# Reshaping a minibinder against a muconolactone isomerase domain

A phenylalanine sat on a helical stretch of the target, with a methionine, valines and prolines around it and a patch of strands and loops nearby. This site belonged to a muconolactone isomerase domain-containing protein from Actinomycetota, and its partner was a 93-residue helical minibinder. All structures here were predicted, and every outcome was computed from them rather than measured.

Target sequence: MNPFMVVATFKPGTHMPDVFAVVPEEQERVRQLQAEGRVNTVYLATAARQTVFLESFGNDIDDVLAMVNTLPMAKWWDIDVFPLNPPA

Starting binder: SLEILTEDEFLFRLLFILNQARVPGEDIVKIVDLIQKGDEKSFKEAARMIAEAVVKSGSKQLVEDFKELIERVKNPILKKALKEALEEYEKAQ

In silico complex, binder last:
């Protein structure tokens, strides 16, 4: 599988109490994906961007995007998927 | 930044802090439910839960991140409850 960085930004106007309500399901799904080797580290990014970074692994961008959309919080995100290359 | 946060901005940053303190998701939900109730008793209970988790994490950086967050809280009753709870748990170390 190939490495990707997923950049998930909460949409403007997101009602955060609704997001908090799914935290247990989100944590469980993240654990499953980590156990499968599909997600490694999850970073909650700067407060100014309301952004989550997911170090992810998959066959291609569409495969990784489909995986991220299985997360309970994905419905509140604008999702960008970036293929990663090691530095030369 | 020392800018006052909206409630949603505060909750997003709180989610970061509680995740870093390894708070179980069920307790995270309870904390937000208490904040949503909005009365002083509920704020004090939420504040104690947050401060206990942050201090027990053993992370000095997380305590400093929490102190910065407290200063940006809009609601003065919640802000005071958070400050008092943090001071209480720091002294107990």
């Amino acid at each position: 599988m190939n490495p990707f960085m997923v950049v998930a930004t909460f949409k403007p106007g997101t009602h955060m109490p609704d997001v908090f309500a799914v935290v247990p399901e989100e944590q469980e799904r993240v654990r499953q994906l980590q156990a499968e080797g599909r997600v490694n580290t999850v970073y909650l990014a700067t407060a100014a961007r309301q952004t989550v970074f997911l170090e992810s692994f998959g066959n291609d961008i569409d495969d990784v995007l489909a995986m991220v959309n299985t997360l309970p919080m994905a419905k509140w995100w604008d999702i960008d998927v970036f293929p990663l290359n090691p530095p030369a | 930044s020392l800018e006052i946060l909206t409630e949603d901005e505060f909750l997003f940053r709180l989610l970061f802090i509680l995740n870093q303190a390894r708070v179980p998701g069920e307790d995270i939900v309870k904390i937000v439910d208490l904040i949503q109730k909005g009365d002083e008793k509920s704020f004090k209970e939420a504040a104690r839960m947050i401060a206990e988790a942050v201090v027990k994490s053993g992370s000095k950086q997380l305590v400093e991140d929490f102190k910065e967050l407290i200063e940006r809280v809009k609601n003065p009753i919640l802000k005071k409850a958070l400050k008092e709870a943090l001071e209480e748990y720091e002294k107990a170390q």

In the starting model, binder helix 1 laid Leu11 and Leu15 against that phenylalanine, Phe20, while Phe16 and Asn19 met target Leu44. Helix 2 ran along target Pro17, Phe20, Val23, Pro24 and Gln27. A script chose the binder mutations, and each step was built on and compared with the reference, the best design up to that point.

## The strand patch and the helical face

Step 1, Asn19Leu, strengthened the modelled interaction and was carried forward. Both side chains at this helix 1 position rested on Leu44 in a target strand, and binder Phe16 gained contacts with target Gln50 and Thr51. Leucine probably suited its nonpolar neighbour better than an amide did.

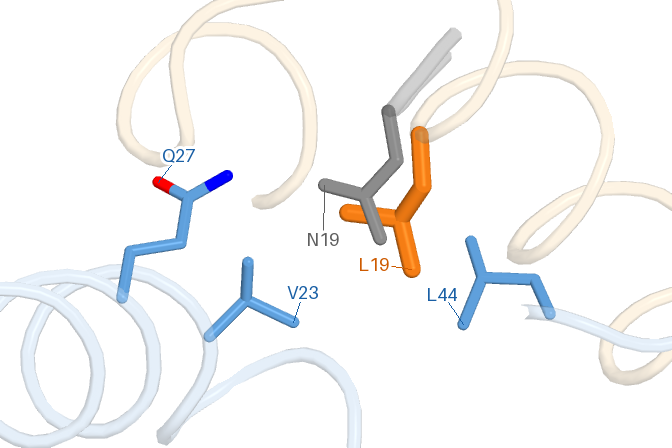
Asn19Leu is shown with the old side chain in gray, the new one in orange, and target Val23, Gln27 and Leu44 in blue. Each close-up shows one of several predicted models, with close polar atoms joined by dashes; the text goes by what most predictions agree on, which may be fewer bonds.

With Val32His in step 2, the modelled interaction grew stronger again, giving a new reference. On helix 2, valine had lain against target Phe20, whereas histidine covered both Phe20 and Pro17, although binder Gln36 lost its contact with Pro17. A flat ring may have spanned the two target rings more fully.

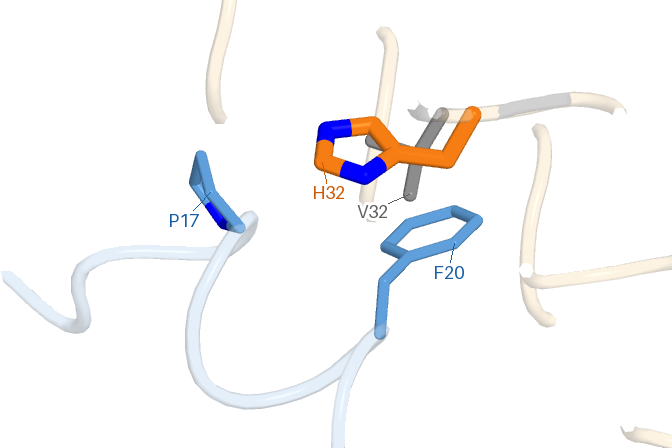
Val32His is shown beside target Pro17 and Phe20.

## The middle of helix 1

Step 3 introduced Leu15Trp, and the modelled interaction became far weaker. Leucine had nestled against target Met16 and Phe20. The mutant could not be placed reliably on the target, so crowding by the large indole was only a possible explanation.

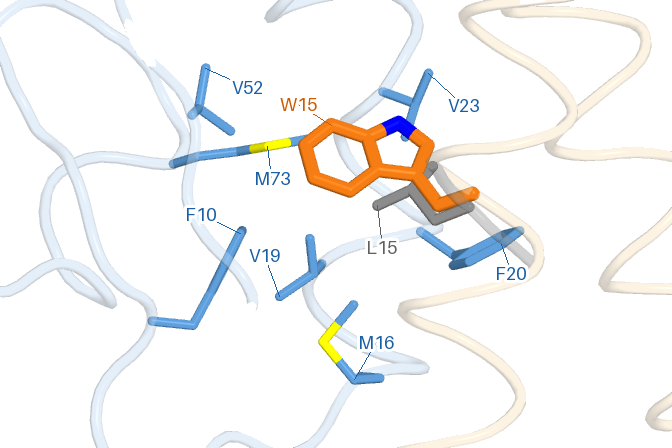
Leu15Trp is shown among target residues including Met16, Val19, Phe20 and Val23.

Leu14Glu + Phe16Arg, in step 4, greatly weakened the modelled interaction. Binder position 14 only grazed target Phe20 before and after. Phe16 had lain across target Phe10, Leu44, Ala45, Thr46, Gln50 and Thr51, of which arginine kept just Leu44 and Thr46. A charge on this partly nonpolar patch was a plausible cost, though the mutations were not separated.

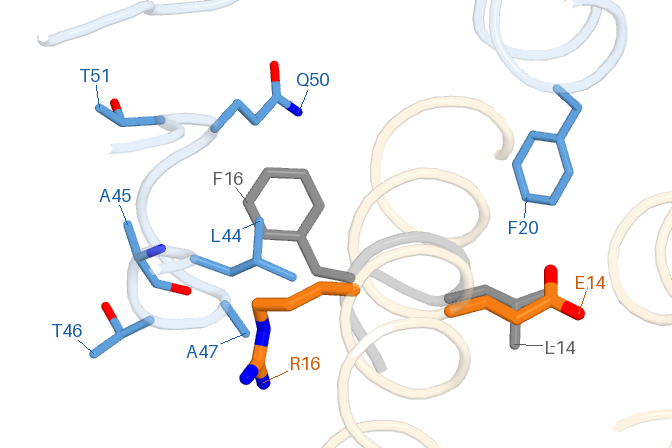
Leu14Glu + Phe16Arg is shown with target residues including Phe20, Leu44, Thr46 and Gln50.

## The start of helix 2

In step 5, Gly25Ile left the modelled interaction much weaker. The glycine backbone had hydrogen-bonded to target Gln27. Isoleucine traded that bond for packing against target Pro24 and Gln27, and binder Ile28 lost touch with target Val23. The added side chain probably kept the helices from approaching closely.

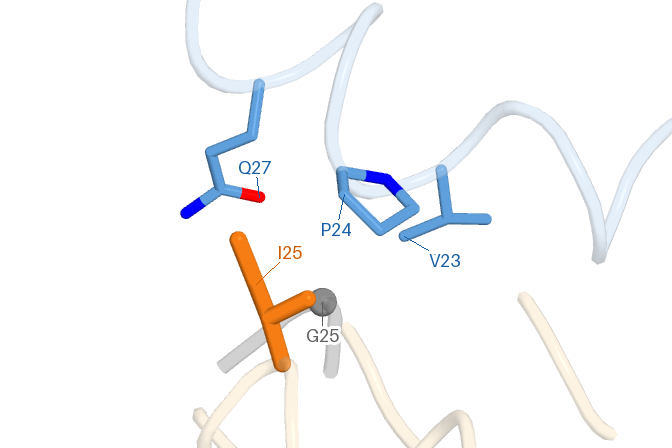
Gly25Ile is shown with target Val23, Pro24 and Gln27.

Glu26Asn followed in step 6 and left the modelled interaction about the same, so it was not kept. Either residue merely brushed target Pro24, suggesting that the charge here mattered little.

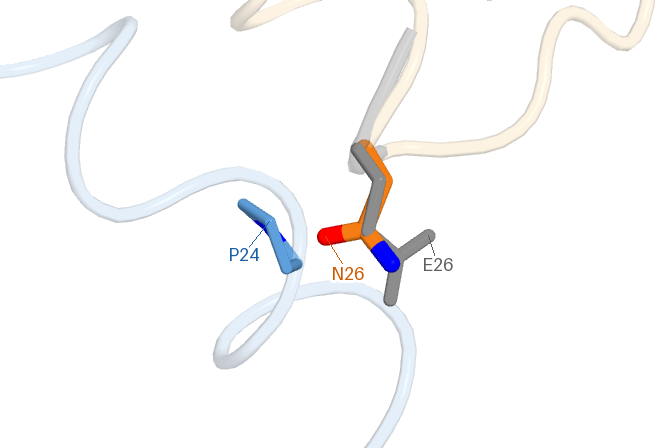
Glu26Asn is shown near target Pro24.

## Helix 1 opposite target Phe20

Step 7, Leu15Gln, made the modelled interaction far weaker. No dependable binding arrangement emerged, leaving no new contacts to interpret. Presumably a polar amide was a poor substitute for leucine against the nonpolar target Met16 and Phe20.

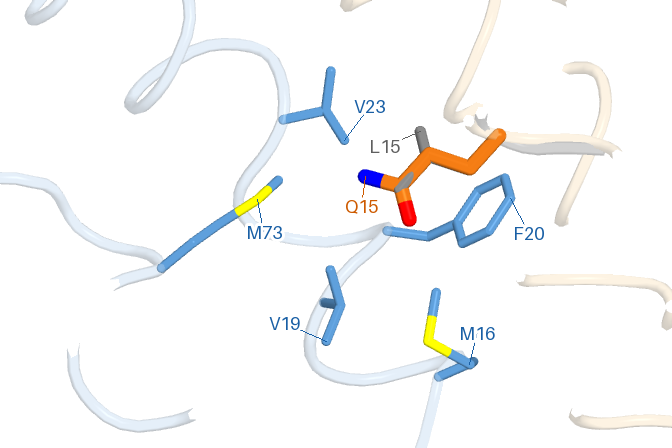
Leu15Gln is shown with target Met16, Val19, Phe20, Val23 and Met73.

After Leu14Met in step 8, the modelled interaction was weaker. Methionine settled against target Phe20, which leucine had hardly reached, and binder Arg13 gained contact with target Ala47. These added contacts did not explain the decline.

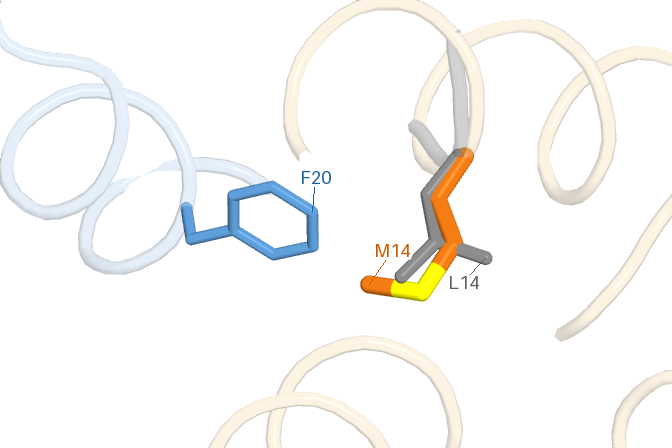
Leu14Met is shown next to target Phe20.

Step 9 brought Leu15Tyr and a weaker modelled interaction. Tyrosine retained leucine's contacts with target Met16 and Phe20 and also reached Phe10, Val23 and Met73. Fitting a bulky ring and its hydroxyl into this nonpolar space may have cost more than the wider contact returned.

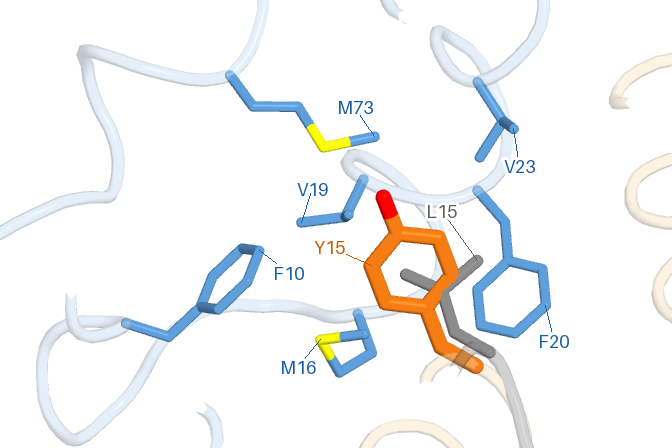
Leu15Tyr is shown among target Phe10, Met16, Val19, Phe20, Val23 and Met73.

## Around target Phe10 and Gln50

Phe12Glu + Lys67Arg, in step 10, made the modelled interaction far stronger, and both mutations entered the reference. On helix 1, glutamate kept phenylalanine's contacts with target Phe10, Met16 and Gln50. On helix 4, neither residue at position 67 touched the target consistently, but nearby Asp65 gained a hydrogen bond to target Thr46. Binder Phe16 also reached target Val52. A slimmer residue at position 12 may have let the binder settle better, but neither mutation could be credited alone.

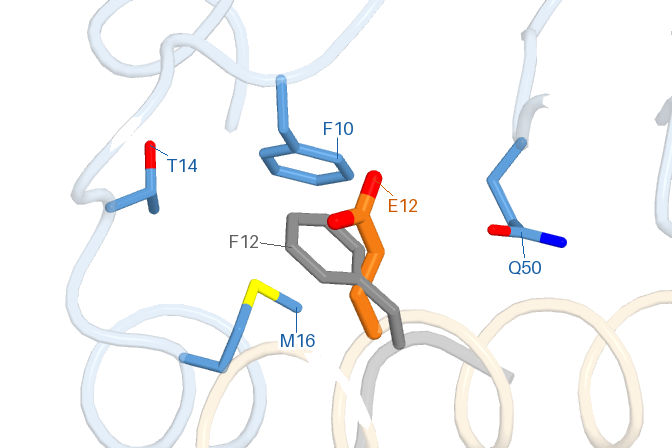
Phe12Glu is shown with target Phe10, Thr14, Met16 and Gln50.

With Phe16Met in step 11, the modelled interaction held steady, and the reference stood. The methionine lost the ring's contact with target Phe10 but kept Leu44, Gln50, Thr51 and Val52, while the backbone of binder Val23 gained a hydrogen bond to target Gln27. A flexible nonpolar chain apparently served about as well as the ring.

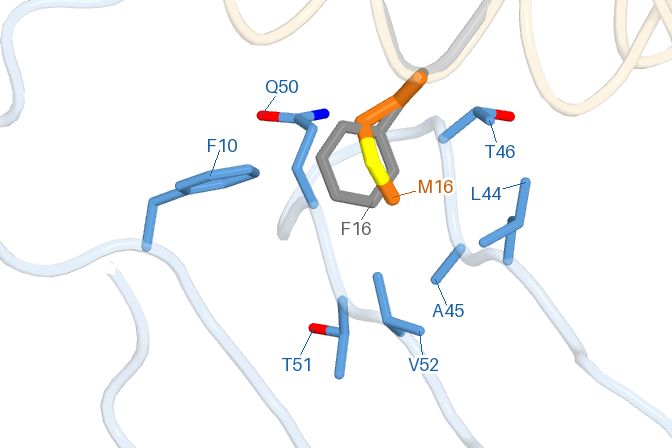
Phe16Met is shown against target residues including Phe10, Leu44, Gln50, Thr51 and Val52.

## Along the target's helical face

Step 12, His32Trp, made little difference to the modelled interaction and was set aside. Tryptophan lay on target Pro17 and Phe20 just as histidine had, consistent with a ring being useful here and extra size adding nothing.

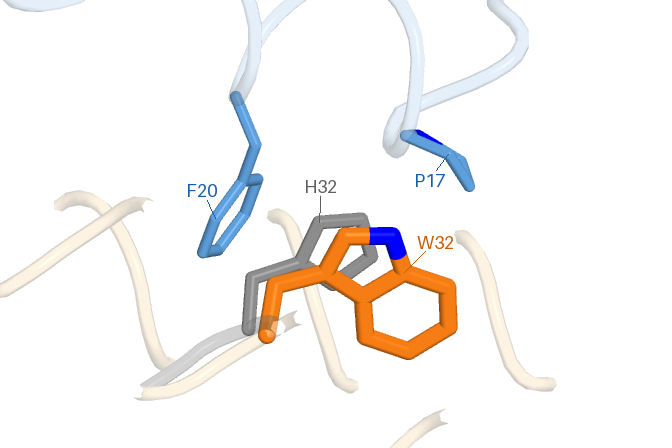
His32Trp is shown beside target Pro17 and Phe20.

Leu15Ile, in step 13, left the modelled interaction essentially unchanged, so leucine stayed. In this reference leucine contacted only target Phe20, while isoleucine also reached Val19 and Val23. Binder Leu14 picked up target Phe20, and the binder's Val23 backbone bonded to target Gln27. Taken with the tryptophan, glutamine and tyrosine results, this suggested a preference for a medium-sized aliphatic side chain.

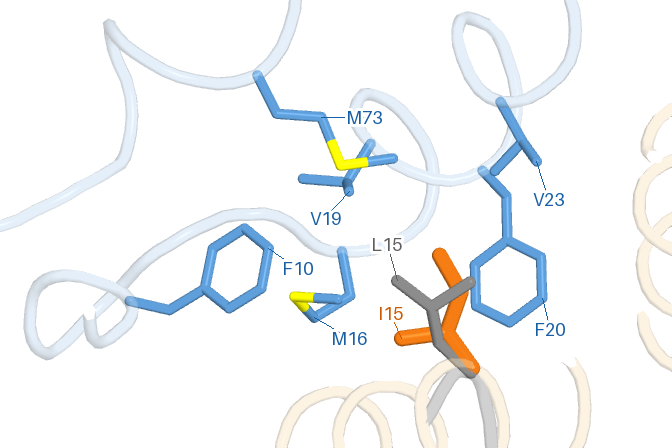
Leu15Ile is shown among target residues including Val19, Phe20 and Val23.

Step 14 combined Leu11Tyr + Gly25Trp, and the modelled interaction weakened sharply. On helix 1, tyrosine kept target Met16 and Phe20 but lost Pro17. On helix 2, tryptophan leaned on target Pro24 and gave up the backbone bond to Gln27. Binder Asp8, Ile28 and Val29 also lost their packing with target Met16, Val23 and Pro24, respectively. The resemblance to Gly25Ile pointed to bulk at position 25, although the tyrosine may have contributed.

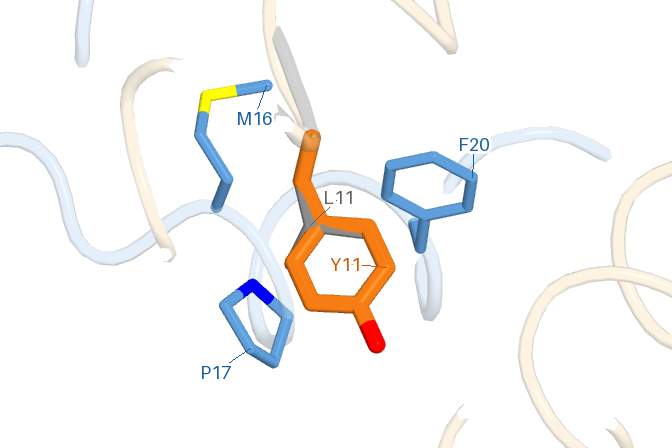
Leu11Tyr is shown with target Met16, Pro17 and Phe20.

## Helix 1 and the loop around target Thr46

For Glu7Lys + Phe16Met in step 15, the modelled interaction was about as strong as before, and neither mutation was retained. Glu7 had skimmed target Pro17, whereas lysine found no lasting partner. The methionine again lost target Phe10 and kept the ring's other contacts. Hydrogen bonds appeared from binder Arg13 to the target Ala47 backbone and from the binder Val23 backbone to target Gln27, without a net benefit.

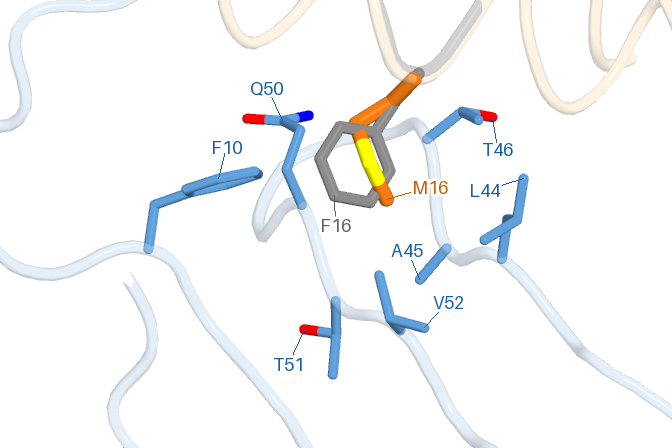
Phe16Met is shown with target residues including Phe10, Leu44, Thr46 and Val52.

Step 16, Leu11Met + Ile17Asn, produced a much weaker modelled interaction. Leucine had bridged target Met16, Pro17 and Phe20, but methionine held only Phe20, and position 17 exchanged a faint contact with target Thr46 for one with Ala47. The binder shifted, bringing its Leu15 to target Val19 and its Phe16 into packing and a backbone hydrogen bond with target Thr46. Meanwhile binder Asp8 lost both its hydrogen bond and its packing with target Met16, and binder Glu12 left target Phe10. Either mutation, or both, may have loosened this end of helix 1.

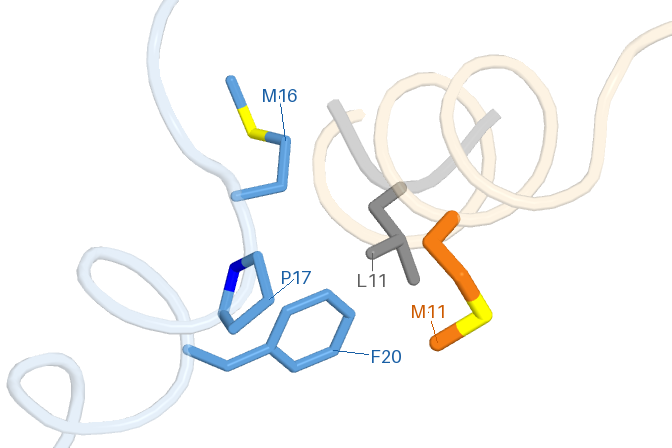
Leu11Met is shown near target Met16, Pro17 and Phe20.

Gln20Ala, in step 17, scarcely altered the modelled interaction and was not adopted. Glutamine had rested on target Thr46, while alanine only grazed Thr46 and Leu44, and the bond between the binder Val23 backbone and target Gln27 appeared again. The glutamine seemed dispensable.

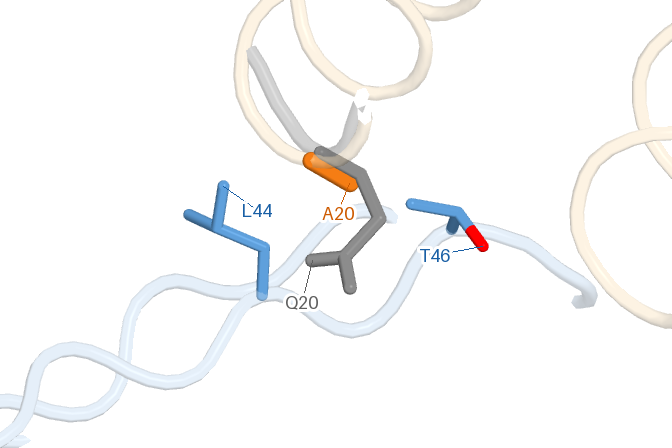
Gln20Ala is shown with target Leu44 and Thr46.

In step 18, Glu12Val + Asp65Trp weakened the modelled interaction. Valine preserved the contacts with target Phe10, Met16 and Gln50. Tryptophan still lay against target Thr46 and Ala47 but lacked aspartate's hydrogen bond to Thr46, a residue that now packed with binder Phe16 and bonded to binder Gln20. Losing the aspartate bond may have mattered, but its effect could not be separated from that of the valine.

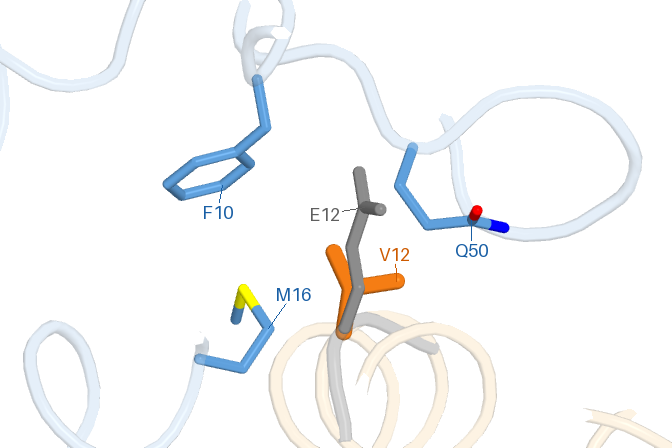
Glu12Val is shown with target Phe10, Met16 and Gln50.

With Phe16Trp in step 19, the modelled interaction came out weaker. Tryptophan kept all of phenylalanine's partners, added target Thr46, and hydrogen-bonded to the backbone of target Ala45 and Thr51. Binder Gln20 also reached target Leu44, but binder Asp65 lost its bond to target Thr46. The larger ring may have disturbed a fit that phenylalanine and methionine both allowed.

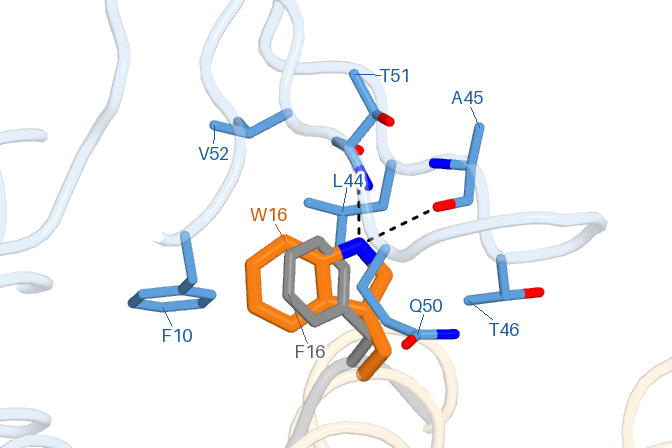
Phe16Trp is shown against target residues including Leu44, Ala45, Thr46 and Thr51.

## The whole interface

The best design was the reference from step 10, carrying Phe12Glu + Asn19Leu + Val32His + Lys67Arg. Its modelled interaction was far stronger than that of the starting binder, and its interface was predicted with confidence.

Final binder: SLEILTEDEFLERLLFILLQARVPGEDIVKIHDLIQKGDEKSFKEAARMIAEAVVKSGSKQLVEDFRELIERVKNPILKKALKEALEEYEKAQ

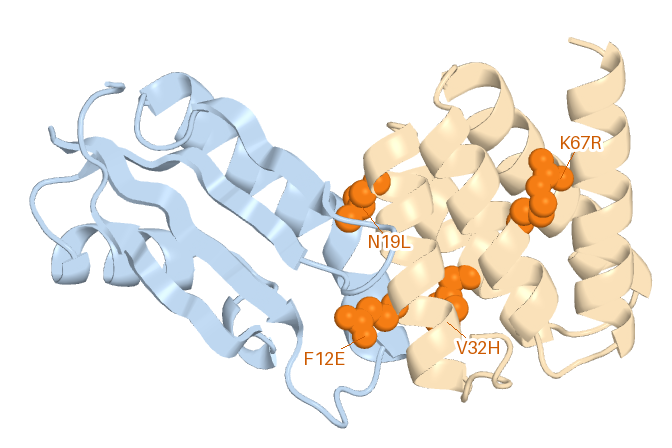
The final complex is shown with the target in pale blue, the binder in pale orange, and the side chains that differ from the start as orange spheres.

On the target's helical face, the predictions favored medium-sized aliphatic residues around Phe20: leucine at binder position 11 and leucine or isoleucine at 15, with binder Asp8 bonded to the target Met16 backbone. On helix 2 they favored a ring at 32 over target Pro17 and Phe20, and glycine at 25 beside target Gln27, with binder Ile28 and Val29 supplying nonpolar packing.

On the strands and loop, they favored leucine at binder position 19 against target Leu44, and phenylalanine or methionine at 16. Binder Glu12 and Arg67 were favored as a pair, in a model where binder Asp65 bonded to target Thr46.

The predictions argued against aromatic or polar residues at binder position 15, bulk at 25, methionine at 14 and tryptophan at 16. Arginine at 16 and replacements of binder Leu11 or Asp65 also fared poorly, though only in paired mutations. Extra contacts often brought no predicted gain, and matching each side chain's size and polarity to its place appeared to matter more.